Q: The target is a SiaC family regulatory phosphoprotein domain-containing protein from Alphaproteobacteria.

Its sequence: MTNLNIVATSRTPKITFKTKAGTLLIEGESYPEDVTGFYDPVFAAVNDYLKSPDAKLDVDIKLIYFNSSSARALMELLDMMDAAGAEGARVSIRWYCDGDDDITREFAEDISADIEHISIDIFELTRDD

The starting nanobody, numbered sequentially along the chain: DVQLVESGGGLVQPGGSLRLSCAYSGSALFIISMDWYRQAPGKERELVAGIAIEGGRGADSTNYADSVKGRFTISRDSAKNTVYLQMNSLKPEDTAVYYCNALVLGRRSDENYWGQGTQVTVSS

Here is the predicted structure of the unmutated complex.
């Protein structure tokens, strides 16, 4: 299994997937012009990784901005992880939101209420100056 | 299930102002946009103004029909439960039933919700 490393742009987040460590970081801003083209490699890499028996994945989501097409992509990714959790994968998600970002907090909470086999914990995003 | 309730319509003279409100209630995964449409007698429903809603600290994106640019302003409460349409310099041509629409993220497909409308009449 190969690591996935996508450099951030002004429109797309940094993706750091370390398959030996079992860690995935999604960080920055997400409003890609082609959301499917950007996220499909991420979906494929995560899906392949989670096919392994007893797979363990720690996910950090640190998005300071995202549009609705990215919200759909995130929902689909988390649903994929939850399905893998039903098959024995251990996935833990830390979702970081600004304290005054009610939209993102409610979105993460609503997804968390619907998933059954993985965990989502919501933290306050620490701003770097 | 999402419910939208419009208010603030009424009778106003040409050149006057009104402020419409659209209150959202219910649960949704993510509200993609909230828009104002209007339908005048004998005409098709048309988009007046819209807000695309985004997560994080980005500003919402707004758009306007050409016929209302510079006169109408769409805005929303930071709590995301209410959208407003400030209508200034009203003209008889603005007379219509105004409808609120929400486009909501769904797991299979996005879903549209509509309010029942509020009447705006611009007449001397």
């Amino acid at each position: 299994m190969t690591n996935l490393n996508i450099v951030a742009t002004s429109r797309t987040p940094k993706i750091t997937f370390k398959t030996k460590a079992g860690t995935l970081l999604i960080e920055g801003e997400s409003y890609p012009e082609d959301v499917t083209g950007f996220y499909d490699p991420v979906f494929a890499a995560v899906n392949d990784y989670l096919k392994s028996p007893d797979a363990k994945l720690d996910v950090d989501i640190k998005l300071i901005y995202f549009n609705s097409s990215s919200a759909r992509a995130l929902m689909e990714l988390l649903d994929m992880m939850d399905a893998a959790g039903a098959e024995g994968a251990r996935v833990s998600i830390r979702w970081y939101c600004d304290g005054d970002d009610d939209i993102t907090r409610e979105f993460a909470e609503d997804i968390s209420a619907d998933i059954e086999h993985i965990s989502i914990d919501i933290f306050e995003l620490t701003r770097d100056d | 299930d999402v419910q939208l309730v419009e208010s603030g319509g009424g009778l106003v003279q040409p050149g006057g102002s009104l402020r419409l409100s659209c209150a959202y209630s219910g649960s949704a995964l993510f509200i993609i946009s909230m828009d104002w449409y209007r339908q005048a007698p004998g005409k098709e429903r048309e988009l007046v103004a819209g807000i695309a809603i985004e997560g994080g600290r980005g500003a919402d994106s707004t758009n306007y029909a050409d016929s209302v640019k510079g006169r109408f302003t769409i805005s929303r409460d930071s709590a995301k439960n209410t959208v407003y349409l400030q209508m200034n310099s009203l003209k008889p041509e603005d007379t219509a039933v105004y409808y609120c629409n929400a486009l909501v993220l769904g797991r299979r497909s996005d879903e549209n919700y509509w309010g029942q409308g509020t009447q705006v009449t611009v007449s001397s």

A: All structures and effects described here are model predictions, untested by experiment.

Q: What does D110P do in the nanobody's CDR3?

A: It is predicted to weaken binding greatly. Binder Asp110 forms a salt bridge with Arg72 on a target helix. Proline has no charge to offer and constrains the backbone, and the variant has no reliable docked position.

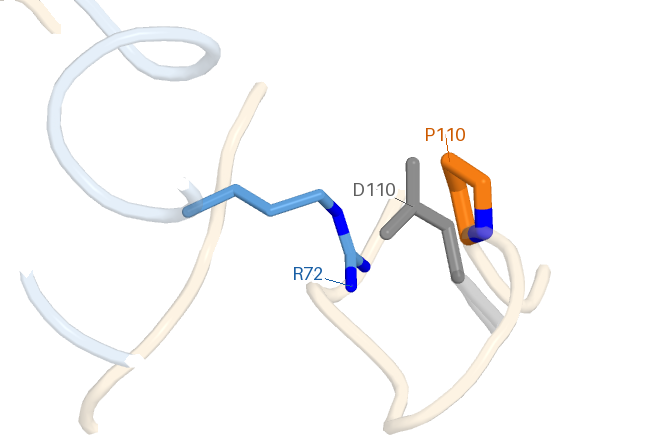
D110P, overlaid on the earlier pose, is shown near Arg72, with the old side chain gray, the new one orange and target residues blue. In every panel, a dashed line is a polar contact in that particular model; the text follows the consensus of the predictions, so the two can differ.

Q: What about A28Y in CDR1 with G106S in CDR3?

A: Predicted affinity increases, and this becomes the working design. Binder Tyr28 only grazes target Glu106 and Asp110, while Ser106 keeps glycine's backbone hydrogen bond to target Arg72. These similar contacts explain little, and neither edit can be credited alone.

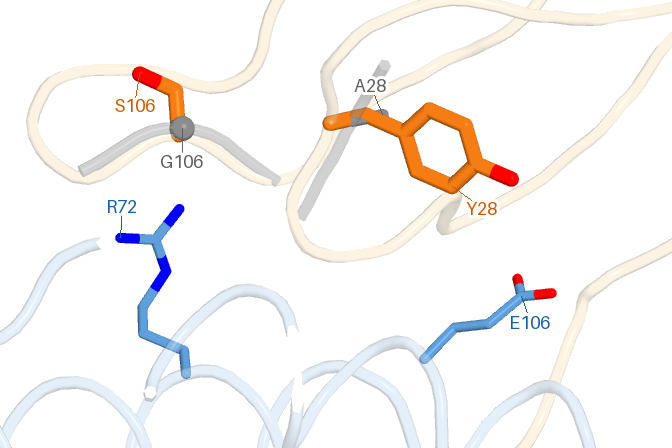
G106S and A28Y are shown with target Arg72 and Glu106.

Q: And E54Y in CDR2 with D110Y?

A: The pair is predicted to be very damaging. Binder Glu54 lies against target Tyr65 and hydrogen-bonds to it, while binder Asp110 pairs with target Arg72. With both acids replaced by bulky rings, no dependable pose emerges.

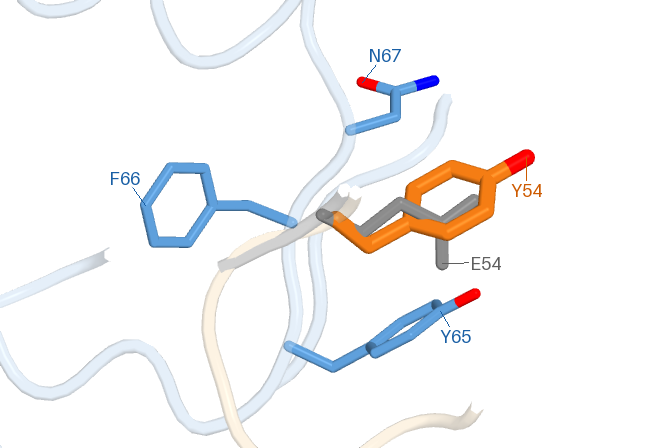
E54Y is shown with target Tyr65, Phe66 and Asn67.

Q: How do R57M in CDR2 and R107W in CDR3 fare?

A: They are predicted to be tolerated, with no clear gain, so the working design stays. Binder Met57 retains the backbone hydrogen bond to target Ile64 and rests against Asp98, Asp100 and Asp101. Binder Trp107 gives up arginine's salt bridges to target Asp79 and Asp114, but contacts both, along with Met75 and Ile111, and hydrogen-bonds to Asp114. Packing may make up for the lost charge pairing.

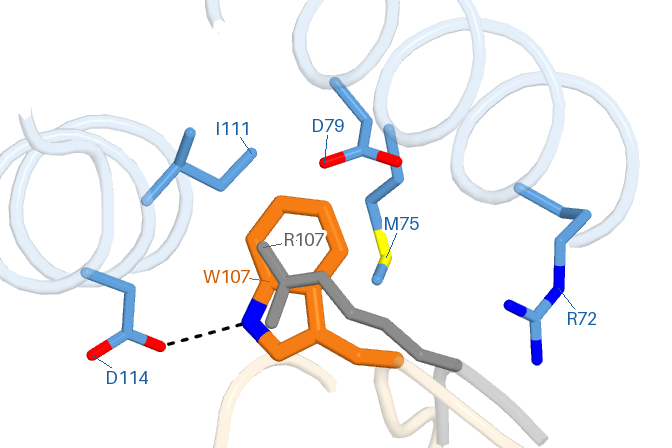
R107W is shown with target Arg72, Met75, Asp79, Ile111 and Asp114.

Q: What happens with F30M in CDR1 and G55A in CDR2?

A: The variant is a much poorer predicted binder. Binder Phe30 nestles among target Phe66, Ser68, Ala71, Ile103 and Phe107, whereas methionine reaches only Phe107. Binder Ala55 keeps the backbone bond to target Phe66 and adds packing on Phe66 and Ile103, but neighboring Gly56 loses its bond to target Thr104. A flat ring probably fills this largely hydrophobic site better, though the methyl group may also crowd it.

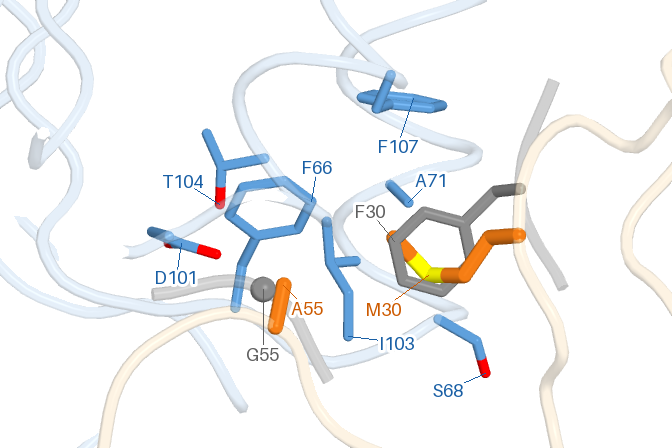
F30M and G55A are shown with target Phe66, Ala71, Ile103, Thr104 and Phe107.

Q: What does the next step, D110E, do?

A: It is predicted to diminish binding. Glutamate preserves the salt bridge to target Arg72, yet binder Ser106 loses its bond to that arginine and Arg107 leaves target Met75. A new salt bridge from binder Arg57 to target Asp98 does not compensate. The longer acid may shift CDR3.

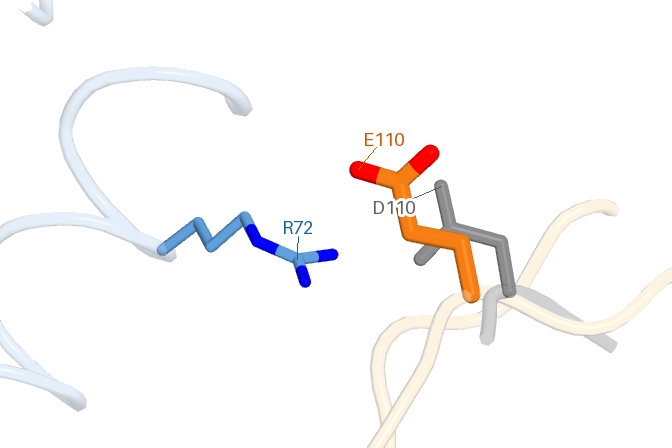
D110E is shown with target Arg72.

Q: And E54G?

A: It is predicted to strengthen binding and joins the working design. Glycine gives up glutamate's contacts with target Tyr65 and merely brushes Phe66 and Ile103. Binder Arg57 trades its backbone bond to target Ile64 for a salt bridge with Asp98. Glycine may let CDR2 settle more comfortably, and it removes a negative charge near an acidic target loop.

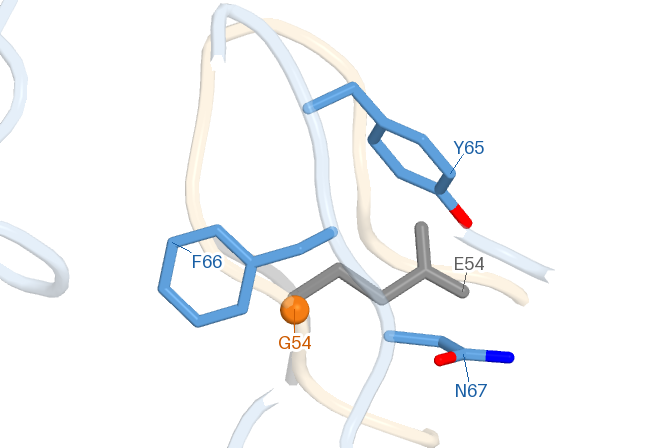
E54G is shown with target Tyr65, Phe66 and Asn67.

Q: What about F30Y with A59N in CDR2?

A: Predicted affinity decreases sharply. Binder Tyr30 keeps most of phenylalanine's partners but loses target Phe66, and Asn59 loses alanine's contact with target Tyr65, although binder Arg57 regains its bond to target Ile64. Both edits add polarity against aromatic surfaces, so either could be responsible.

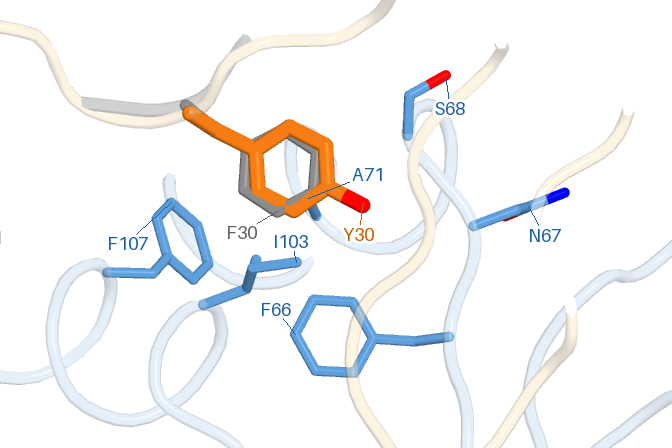
F30Y is shown with target Phe66, Ser68, Ala71, Ile103 and Phe107.

Q: How does A59E with S106L turn out?

A: This is a poorer predicted binder. Binder Glu59 lets go of target Tyr65, and Leu106 loses the backbone bond to target Arg72. Binder Leu105 also slips off target Met75 and Phe107. Despite new contacts elsewhere, including binder Leu29 on target Phe107, larger side chains seem to unsettle the fit.

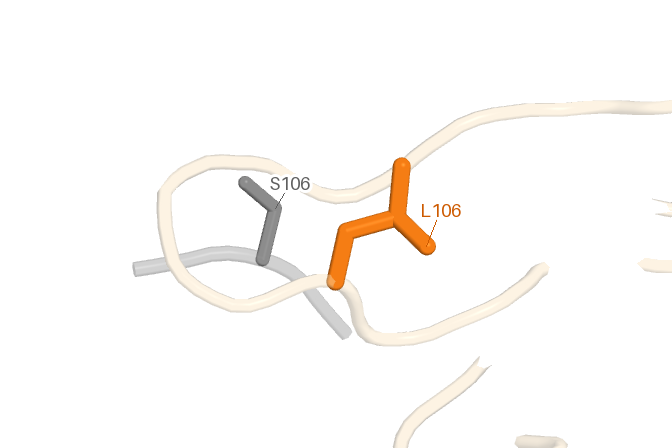
S106L is shown, with no target residue near enough to draw.

Q: What does S109G do in CDR3?

A: It is predicted to weaken binding. Binder Ser109 has no lasting contact with the target, and glycine only skims target Arg72. The contacts leave this unexplained, though a floppier loop is one possibility.

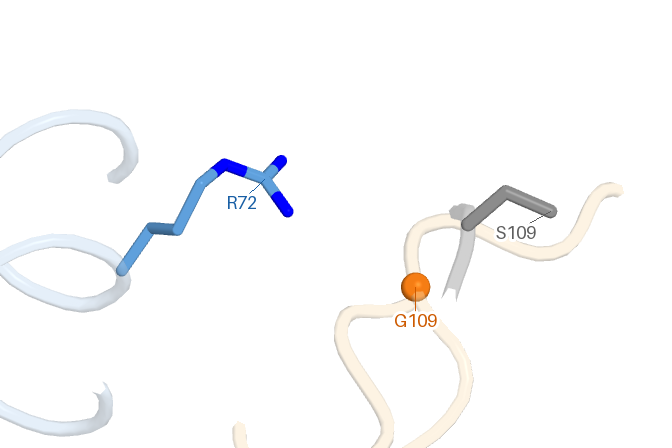
S109G is shown with target Arg72.

Q: And G56Y in CDR2?

A: The edit is predicted to be severely damaging. Binder Gly56 hydrogen-bonds through its backbone to target Asp101 and Thr104, an approach that probably leaves no room for a ring. With tyrosine, the nanobody cannot be placed with confidence.

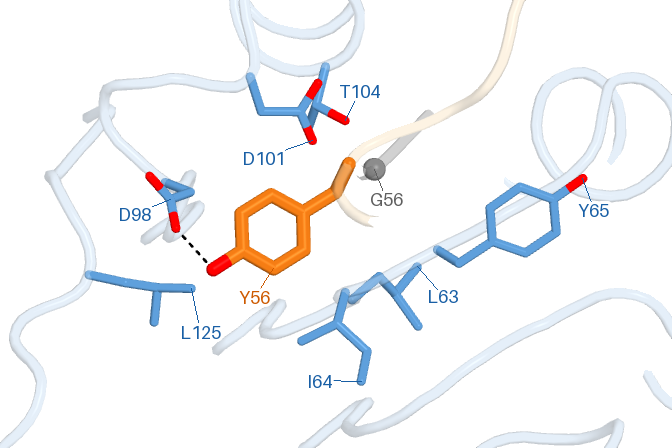
G56Y is shown with target Ile64, Tyr65, Asp98, Asp101 and Thr104.

Q: What about L29D in CDR1 with G55R?

A: Together they are predicted to diminish binding drastically. Binder Leu29 lies against the target's Asp110, and Gly55 pairs backbone to backbone with target Phe66. No trustworthy pose remains, perhaps because aspartate faces a like charge or because arginine is too large for the space.

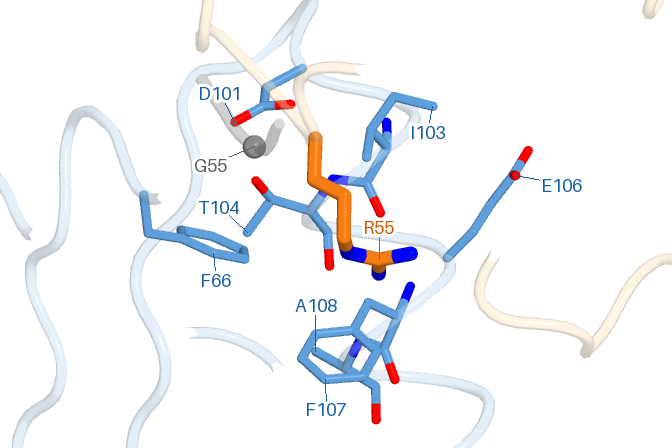
G55R, overlaid on the earlier pose, is shown with target Phe66, Asp101, Ile103 and Phe107.

Q: How do R57I and the CDR3 edit R108S fare?

A: They are predicted to boost binding, and both enter the working design. Binder Ile57 replaces salt bridges to target Asp98 and Asp100 with packing against those residues and Asp101. Binder Arg108 has no stable target contact, and serine just grazes target Arg72. The gain could come from a snugger fit at 57 or from less positive charge near Arg72.

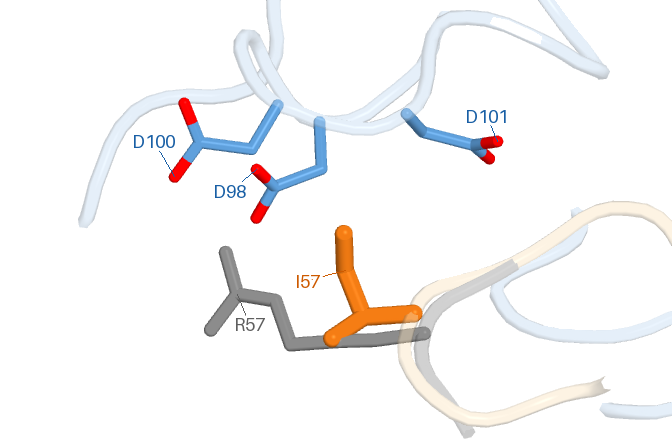
R57I is shown with target Asp98, Asp100 and Asp101.

Q: What happens with I57R and S106G?

A: Predicted affinity decreases. Binder Arg57 forms a salt bridge with target Asp98 and a backbone bond with Ile64, but loses isoleucine's packing on Asp100 and Asp101. Binder Ile53 also leaves target Ile103, while Gly106 keeps the bond to target Arg72. This hints that fit matters more than charge at 57, though the glycine may contribute.

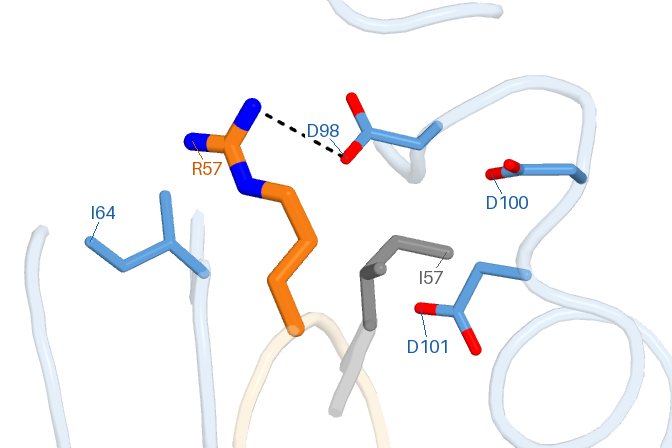
I57R is shown with target Ile64, Asp98, Asp100 and Asp101.

Q: And F30L with G54I?

A: The result is a far poorer predicted binder. Like methionine, leucine at binder position 30 retains only target Phe107, again suggesting that the ring matters. Binder Ile54 gains contact with target Tyr65, but its branched side chain may hamper the loop.

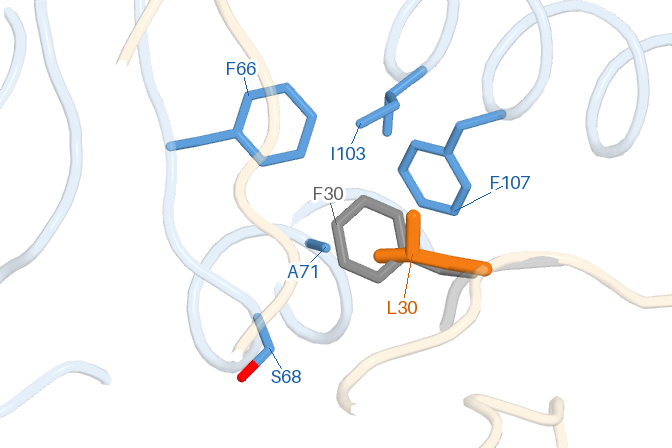
F30L is shown with target Phe66, Ser68, Ala71, Ile103 and Phe107.

Q: What do G54L and G55P do?

A: They are predicted to weaken binding markedly. Binder Leu54 reaches target Tyr65 and Pro55 rests on target Phe66, but the backbone bond to Phe66 is gone, plausibly because proline has no amide hydrogen. CDR1 suffers too: Phe30 loses target Phe66 and Ser68, and Leu29 loses target Asp110.

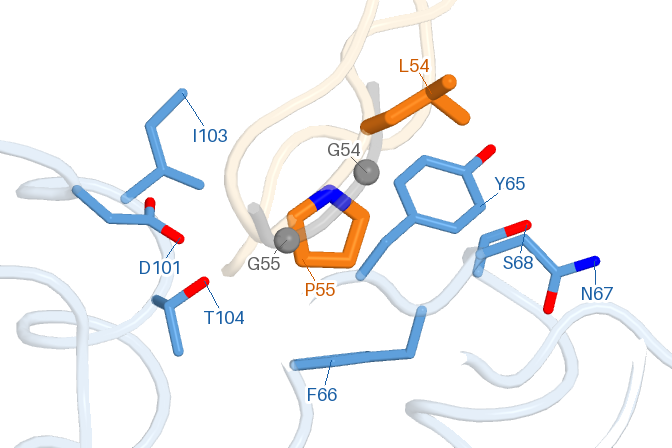
G55P and G54L are shown with target Tyr65, Phe66, Ser68 and Ile103.

Q: What about G55Y with L105Q in CDR3?

A: Predicted affinity decreases steeply. Binder Tyr55 keeps the backbone bond and spreads over target Phe66, Ala71, Ile103 and Phe107, apparently competing with binder Phe30, which loses Phe66 and Ile103. Binder Leu29 loses target Asp110. Meanwhile, binder Gln105 exchanges leucine's packing on target Ala71, Arg72, Met75 and Phe107 for hydrogen bonding to Arg72, probably a poor trade on this greasy surface.

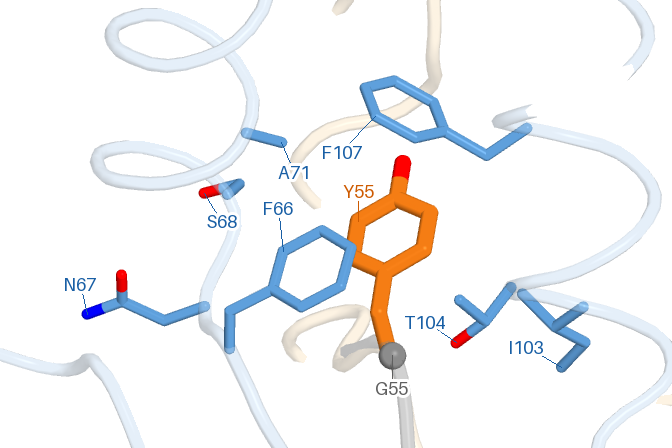
G55Y is shown with target Phe66, Ala71, Ile103 and Phe107.

Q: Which design comes out best?

A: The one carrying A28Y, E54G, R57I, G106S and R108S. It is a much better predicted binder than the start, with a confidently modelled interface.

Its sequence: DVQLVESGGGLVQPGGSLRLSCAYSGSYLFIISMDWYRQAPGKERELVAGIAIGGGIGADSTNYADSVKGRFTISRDSAKNTVYLQMNSLKPEDTAVYYCNALVLSRSSDENYWGQGTQVTVSS

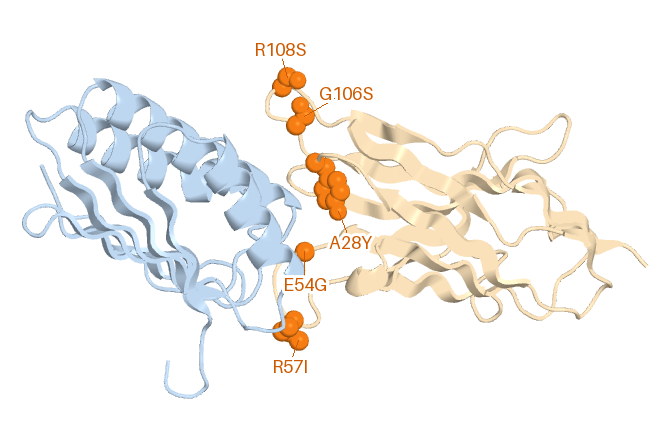
The final complex is shown with the target pale blue, the binder pale orange and the side chains that differ from the start as orange spheres.

Q: What does this target want from a binder?

A: The predictions favor hydrophobic cover for the patch around target Phe66, Ala71, Met75, Ile103 and Phe107, supplied by binder Phe30 and Leu105 and flanked by Leu29 and Ile53. In CDR2 they favor glycines at 54, 55 and 56, the last two making backbone bonds to target Phe66, Asp101 and Thr104. Binder Ile57 suits the acidic target loop, and a small Ala59 suits target Tyr65.

In CDR3 they favor the short acid of Asp110 and the backbone of a small residue at 106, both engaging target Arg72, with serine kept at 109. Binder Arg107 pairs with target Asp79 and Asp114, though tryptophan is tolerated alongside Met57.

The predictions disfavor bulk or proline in the glycine run, replacing the ring or adding a hydroxyl at 30, polar residues at 29, 59 and 105, and even a conservative swap at 110. Much of this rests on paired edits, so the clearest single-position evidence is for binder Gly54, Gly56, Ser109 and Asp110.